# A minibinder for biotin--[biotin carboxyl-carrier protein] ligase

The target is biotin--[biotin carboxyl-carrier protein] ligase from Alphaproteobacteria.

Target sequence: MFALAPTAHSTGYRLEAHDTVTSTNALALERALEGDPGNLWIVSKHQSGGRGRRGRVWDTPSGNLAATTLVVASIPPATAATLGFVAGLSLSDALVATAGNHRFELKWPNDVLADGAKLSGILLESTVFSDGRLAVAVGIGVNIVAHPTDLPYPATSLAALGSKVDAEGLFFALSDAWIDNMRLWDEGRGLPRIRERWLARAAGLGTRVTIRVDGRVASGIFETIDDACRFVIREDDNSLVHIAAGDVHFGAVASVRE

Starting binder: MEVLLEKLLKISEEEVKEKIKELAKELGIKLNDDIILYKAGVISLVAKNPEEYRLVKFFEIDDNLYRLKVMFKGKKEGFEKLLEIVKKVIKE

Predicted complex (target, then binder):
Amino acid sequence: MFALAPTAHSTGYRLEAHDTVTSTNALALERALEGDPGNLWIVSKHQSGGRGRRGRVWDTPSGNLAATTLVVASIPPATAATLGFVAGLSLSDALVATAGNHRFELKWPNDVLADGAKLSGILLESTVFSDGRLAVAVGIGVNIVAHPTDLPYPATSLAALGSKVDAEGLFFALSDAWIDNMRLWDEGRGLPRIRERWLARAAGLGTRVTIRVDGRVASGIFETIDDACRFVIREDDNSLVHIAAGDVHFGAVASVRE
Amino acid sequence: MEVLLEKLLKISEEEVKEKIKELAKELGIKLNDDIILYKAGVISLVAKNPEEYRLVKFFEIDDNLYRLKVMFKGKKEGFEKLLEIVKKVIKE
Repeated sequence: MFALAPTAHSTGYRLEAHDTVTSTNALALERALEGDPGNLWIVSKHQSGGRGRRGRVWDTPSGNLAATTLVVASIPPATAATLGFVAGLSLSDALVATAGNHRFELKWPNDVLADGAKLSGILLESTVFSDGRLAVAVGIGVNIVAHPTDLPYPATSLAALGSKVDAEGLFFALSDAWIDNMRLWDEGRGLPRIRERWLARAAGLGTRVTIRVDGRVASGIFETIDDACRFVIREDDNSLVHIAAGDVHFGAVASVRE
Repeated sequence: MEVLLEKLLKISEEEVKEKIKELAKELGIKLNDDIILYKAGVISLVAKNPEEYRLVKFFEIDDNLYRLKVMFKGKKEGFEKLLEIVKKVIKE
């Protein structure tokens, strides 16, 4: 049975647990449109209608974690986008606390790796109210019991790593870690410390990478993330390129397709 | 029982590492130097099921400023033992 950590409960977070849900992100945004003030976790071990672009259906194996926290706030969209780093740090902290002896790394912009393989994906989706507030669904998918195969990149699960941690155990630790990192984030005022901690766990720091930016391909050494948490590479001509999280959308319901 | 205790400590990272080692010894936990000490100052002691747990965590808020957190769910005797050890190691 899913439960919030005492830190989350004492902060006023609520929990809505489902056996099966279409999408935890979609449901979180639906709750916001119905007037929910945020500080809500929606969790499930199964998504029956996981969404991809253009009406694709994404199956989630039963027993994996689908967790979304809803943030409703008057903050700039650029500040809201940094919630992805808060989610990555929070999941990394929870994984260290529960699953132990593995290398948990953060892959910019929204992946969590275990021993070099994708363990989790983070997806931010949002909508804007007429009064200018944002509702942000911070979606965290974690491979617990199973992971996809036949992908162009390595993937893993907690079970494949030999962990006995289940979705409920990980979520409990996640709900606590989220509180600590949200306090540190302080609606963006704490981004320097968030950036520092994110970089300490970054995958590929100091290595050559390639990334697509606005239809262009940029290649160089992953040098840092900047004060706005953009991905910074050093190209061969010694110039720096700053890359924002380009695919995170803030807007109408149609833009929240996964 | 279910308990949350928090305290701010003006303490260096090096002192936190030493207290983490002492807590692990007193609690009978084997440390992996790479896991426990490096990225959030966290010792996490997790029960094998979600109905019982204990967590002792040092979270760095700022340079030389940590939040010590104790979270516990279980029998009262278990909490009293945990608190006694934490108080001994932290010292006031």

All structures here are computer models, and all effects on binding are predicted from them rather than measured.

## The rim near N101 and F172

The first variant makes the swap N32->H in a binder loop, where the asparagine has no lasting contact with the target. The way I see it, this is a predicted non-event for binding. The histidine rests against target N101, and binder P50 meets target A3, but these contacts seem to add little. The starting design remains the parent.

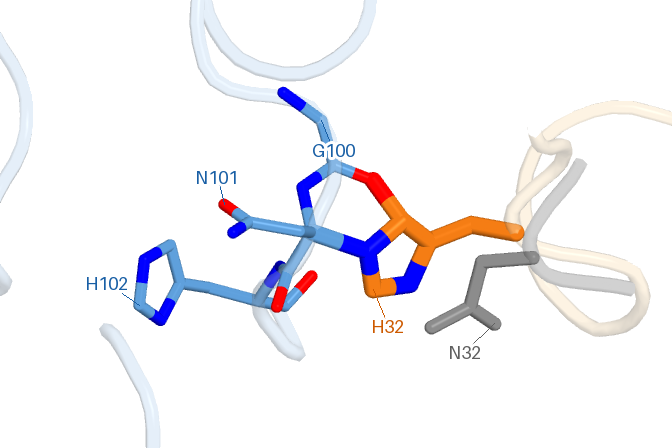
N32->H near target G100, N101 and H102, with the old side chain gray, the new one orange and target residues blue. Here and below, any dashes link polar atoms that lie close in one sampled model; a bond that most other predictions lack is treated as absent in the text.

Y53->I replaces an aromatic ring on the binder's third strand that lies against target P6 and F172. Predicted binding deteriorates versus the parent. Isoleucine keeps F172 but loses P6, probably because a short, branched side chain cannot span the same surface. Salt bridges from binder E6 to target R183 and binder D63 to target R193 also disappear.

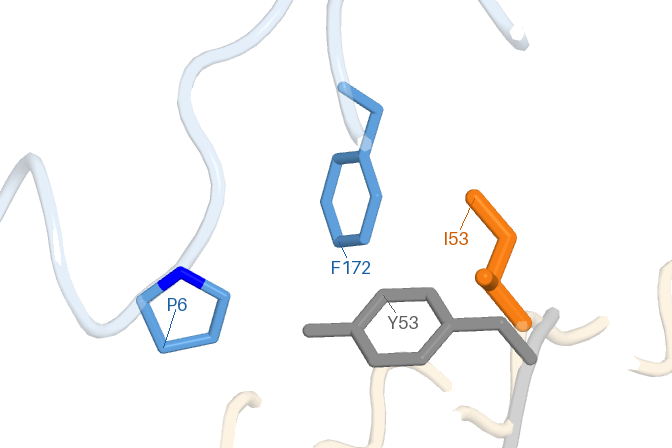
Y53->I with target P6 and F172.

## The charged patches

K69->D reverses a charge on the fourth strand, where the lysine forms salt bridges with target D176 and D180. In this binder, the swap reduces predicted binding. The new aspartate sits near D180, like charge against like. Binder R67 now pairs with D180, but apparently cannot make up for the lysine.

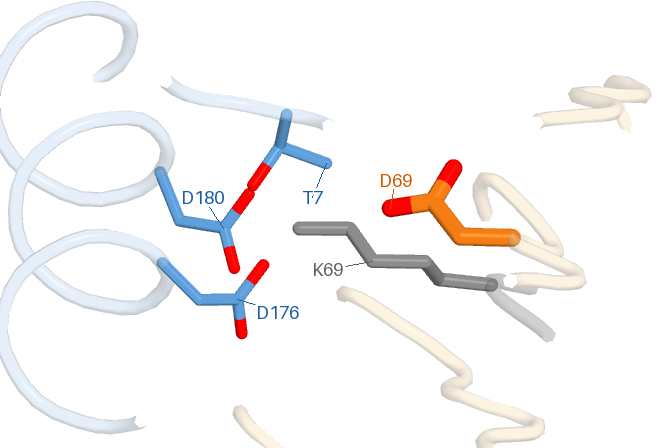
K69->D with target T7, D176 and D180.

The next variant combines E60->H and K69->P, replacing the same lysine and a third-strand glutamate that pairs with target R193 and R197. Together they come out as a loss for computed binding. H60 hydrogen-bonds to R197 without the salt bridges, and P69 makes no lasting contact. The binder shifts, and its D62 and D63 let go of R193. Lost charge pairing is a likely cause, and proline suits a strand poorly, but the swaps' effects cannot be separated.

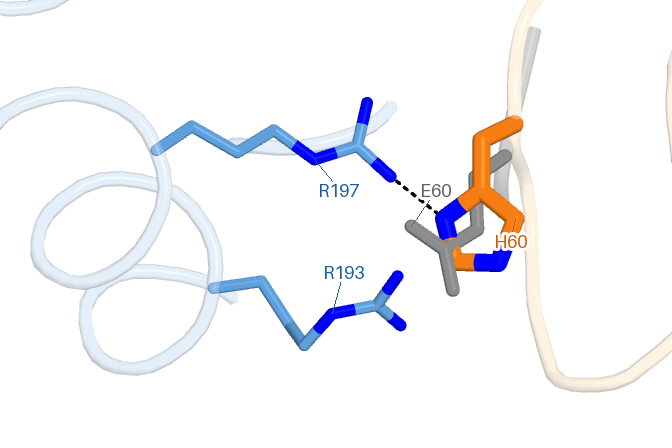
E60->H with target R193 and R197.

K39->L and D62->E alter a loop lysine that grazes target R201 and a third-strand aspartate paired with target R193. Predicted binding deteriorates sharply. The model cannot place this variant reliably, so no contacts are available to explain the drop or attribute it to either swap.

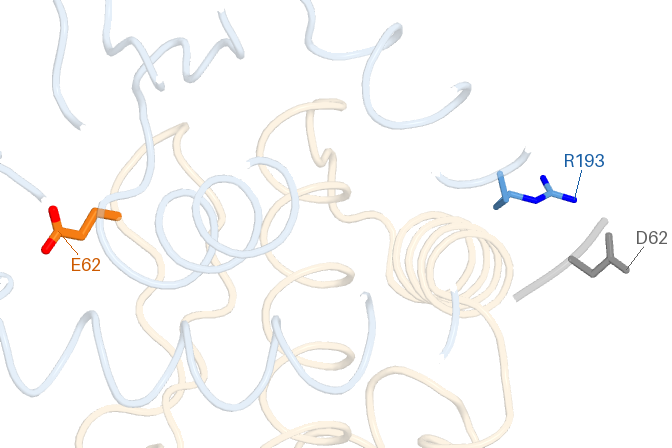
D62->E with target R193, the variant superimposed on the parent's pose.

## The loop facing E196 to R201

A40->K lengthens a loop residue that only brushes target D93 and R201. In this binder, it boosts predicted binding. The lysine forms a salt bridge with target E196, lies against A200 and makes a backbone hydrogen bond to R201. Its long chain and charged tip likely anchor a loop that was loosely engaged. This variant becomes the parent.

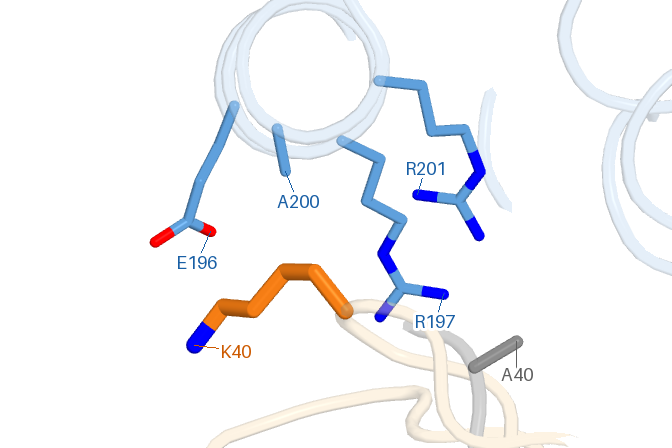
A40->K with target E196, R197, A200 and R201.

K40->M exchanges that lysine, with its contacts to E196, A200 and R201, for an uncharged side chain of similar length. I read this as a loss for predicted binding. Methionine only skims R201 and keeps none of the lysine's firm contacts. Length alone seems insufficient, which points to the positive charge as what holds this side chain in place.

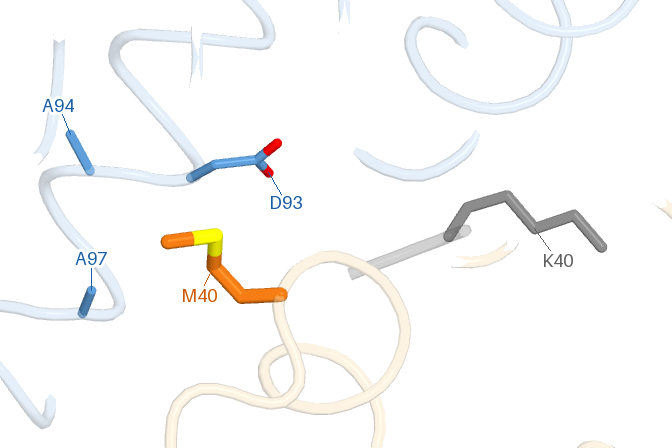
K40->M with target D93, A94 and A97.

## The sheet's nonpolar contacts and the adjoining loop

M71->A trims a fourth-strand side chain that nestles against target P6 and D176. Computed binding falls below the parent's. Alanine scarcely reaches P6, and binder K69 no longer lies snugly against D176. The methyl group probably leaves a gap that new contacts elsewhere, such as binder D34 with target N101, do not offset.

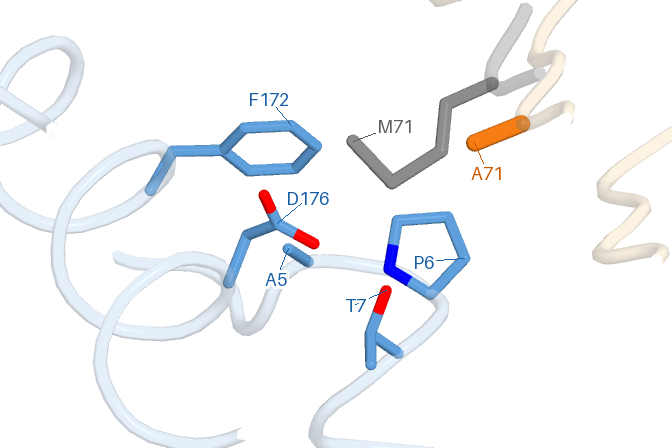
M71->A with target A5, P6, T7, F172 and D176.

F59->V removes a third-strand ring that covers target D180, N181 and L184. In this binder, the swap greatly reduces predicted binding. Valine retains only D180. The broad ring presumably buries a stretch of target helix, including the nonpolar L184, that a small side chain leaves exposed.

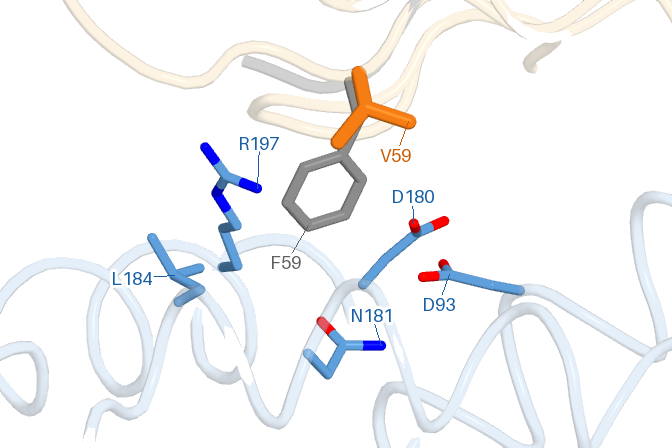
F59->V with target D93, D180, N181, L184 and R197.

I36->H changes a loop residue that has no persistent contact with the target. The swap is a non-event for predicted binding. Histidine makes no lasting contact either, which probably explains the indifference, and the parent stays.

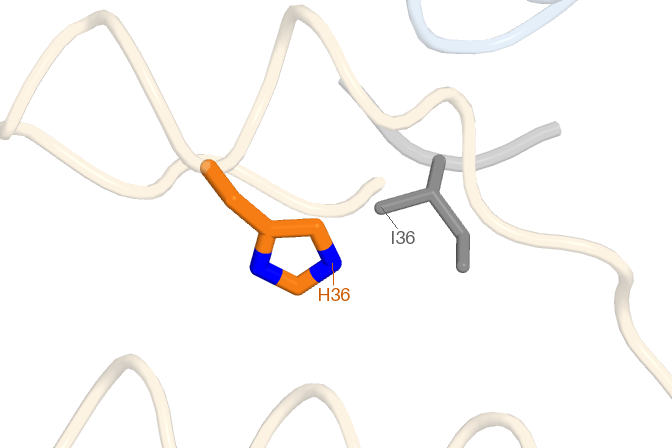
I36->H, with no target residue close enough to be drawn.

K39->H comes together with F59->M. The loop lysine lightly touches target V96 and R201, while the phenylalanine covers D180, N181 and L184. Predicted binding deteriorates versus the parent. H39 settles against target S92, V96 and R201, hydrogen-bonding to the last. M59 misses N181, however, and binder K57 loses its salt bridge to target D176. Given the valine result, loss of the ring is a plausible cause, though neither swap is tested alone.

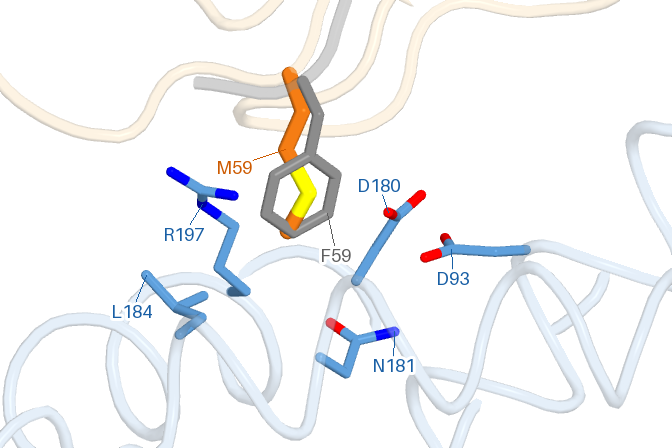
F59->M with target D93, D180, N181, L184 and R197.

## Around P6 and F172, and across the sheet

E2->S and L4->A shorten side chains on the first strand, where the glutamate grazes target P6 and the leucine lies against P6 and T7. In this binder, the pair boosts predicted binding. S2 brushes P6 and F172, A4 keeps P6, and binder K73 now meets target F172. Smaller residues may let this edge of the sheet settle more comfortably, although the credit cannot be divided. Both swaps pass into the new parent.

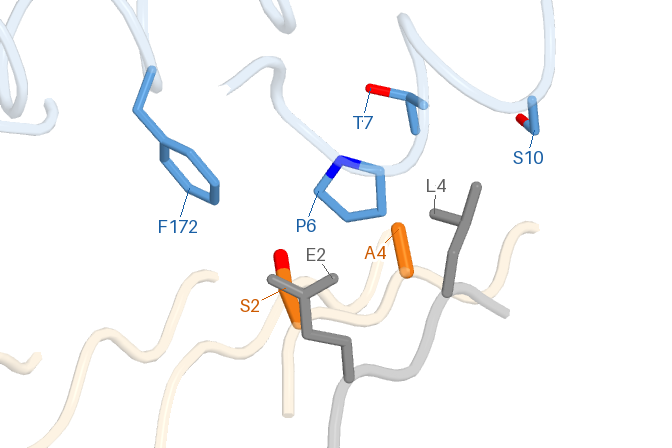
L4->A and E2->S with target P6, T7, S10 and F172.

F59->V returns on this parent, where the ring still covers target D180, N181 and L184. It is again a loss for predicted binding, plain this time rather than large. Valine makes only glancing contact with target D180 and R197, and binder K69 ends up near the like-charged target R183. The repeat suggests that the need for bulk persists across backgrounds.

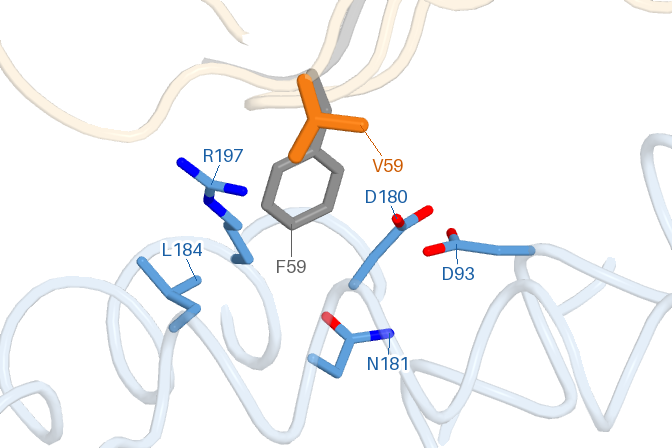
F59->V with target D93, D180, N181, L184 and R197.

The next variant carries L37->A, K40->E, K57->Y and K73->T. In the parent, L37 touches target V96, K40 pairs with E196, K57 pairs with D176 and D180, and K73 lies against F172. Computed binding drops steeply, and no trustworthy bound arrangement emerges. Removing positive charges that face acidic residues, and reversing one, is a reasonable suspect, but no single swap can be blamed.

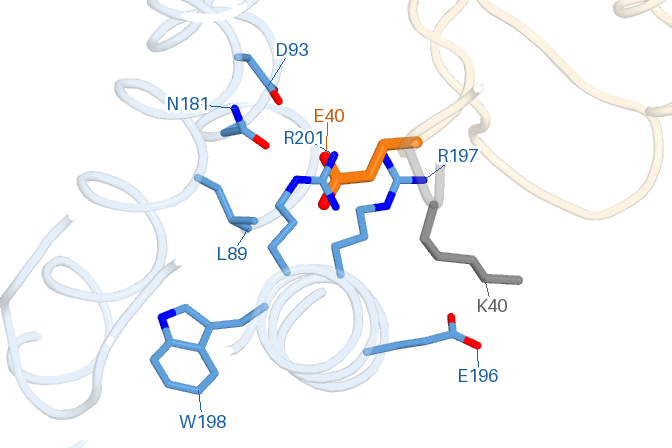
K40->E, superimposed on the parent's pose, with target L89, D93, N181, E196, R197, W198 and R201.

M71->L revisits the methionine, which now touches target A5, P6, F172 and D176. In this binder, the swap leaves predicted binding about the same. Leucine keeps all of these but A5. Set beside the alanine result, this suggests that the position needs nonpolar bulk rather than methionine in particular. The parent keeps M71.

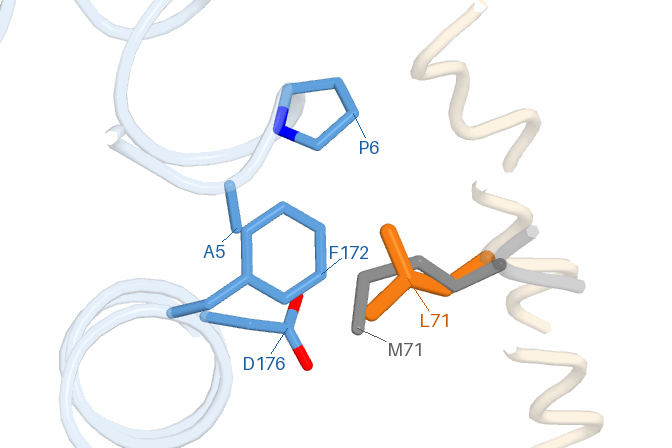
M71->L with target A5, P6, F172 and D176.

## The helix from S92 to T98

I36->P, K39->Q, S44->Q and K73->R arrive together. Loop residue I36 and second-strand S44 have no stable target contacts, while K39 lies against target R201 and K73 against target F172. I count the set as a gain for predicted binding.

Q39 hydrogen-bonds to target S92 and rests on V96 and R201. Q44 hydrogen-bonds to the backbone of target D93 and touches A97. P36 grazes V96, and R73 keeps F172. Binder I35 and V42 gain contacts with target N101 and D93 respectively, while binder L37 leaves V96. Glutamine offers both reach and a polar tip, which plausibly suits this partly polar helix, but no swap is isolated. The whole set is carried forward.

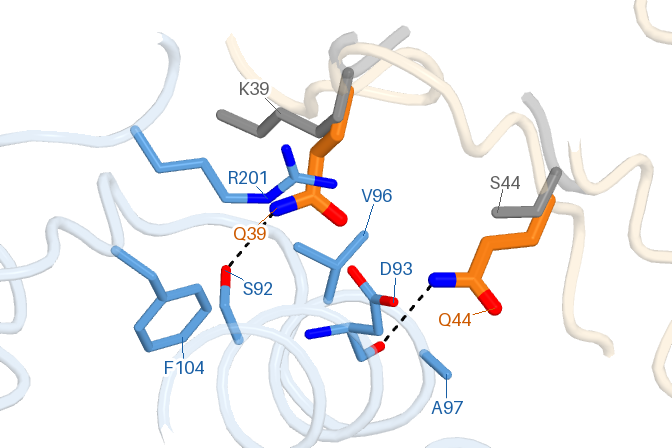
K39->Q and S44->Q with target S92, D93, V96, A97, F104 and R201.

Another variant combines V46->G, Y53->F, R54->K and R73->K. Second-strand V46 touches target A97, Y53 and R73 flank target F172, and R54 has no regular contact. Predicted binding holds steady versus the parent. G46 nearly loses A97, F53 adds target T98 while keeping F172, K73 also keeps F172, and K54 stays uninvolved. The swaps may each be mild, or small gains and losses may cancel. None is kept.

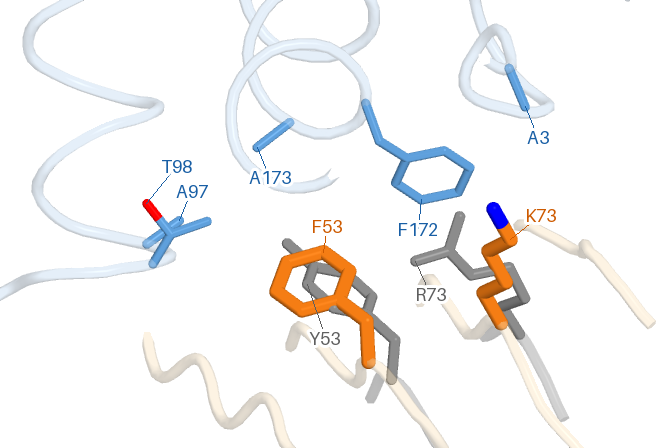
Y53->F and R73->K with target A3, A97, T98, F172 and A173.

## The whole interface

The best design carries E2->S, L4->A, I36->P, K39->Q, A40->K, S44->Q and K73->R. Its modelled interface is confident, and its predicted binding is far better than the starting design's.

Final binder: MSVALEKLLKISEEEVKEKIKELAKELGIKLNDDIPLYQKGVIQLVAKNPEEYRLVKFFEIDDNLYRLKVMFRGKKEGFEKLLEIVKKVIKE

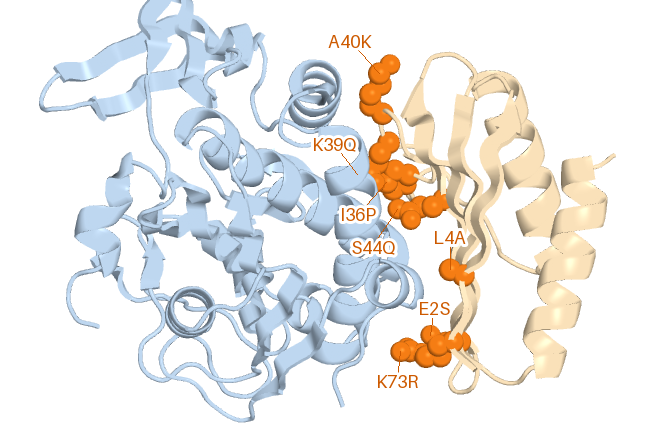
The final complex, with the target pale blue, the binder pale orange and side chains that differ from the start as orange spheres.

The predictions favor charges matched to each patch of the target. Binder K40 faces E196, binder K57 and K69 face D176 and D180, and the acidic binder residues E60, D62 and D63 face R193 and R197. Single swaps support the lysines at 40 and 69, while evidence for the others comes from contacts and combined swaps.

They also favor phenylalanine at binder position 59 over target L184, an aromatic ring at 53 beside target F172, and methionine or leucine at 71 against target P6. Small residues at 2 and 4 are favored as a pair. Glutamines at 39 and 44, hydrogen-bonding to target S92 and D93, are favored as part of a larger set.

The changes to avoid, by these predictions, are shrinking 53, 59 or 71, removing the positive charge at 40, and placing an acidic side chain at 69.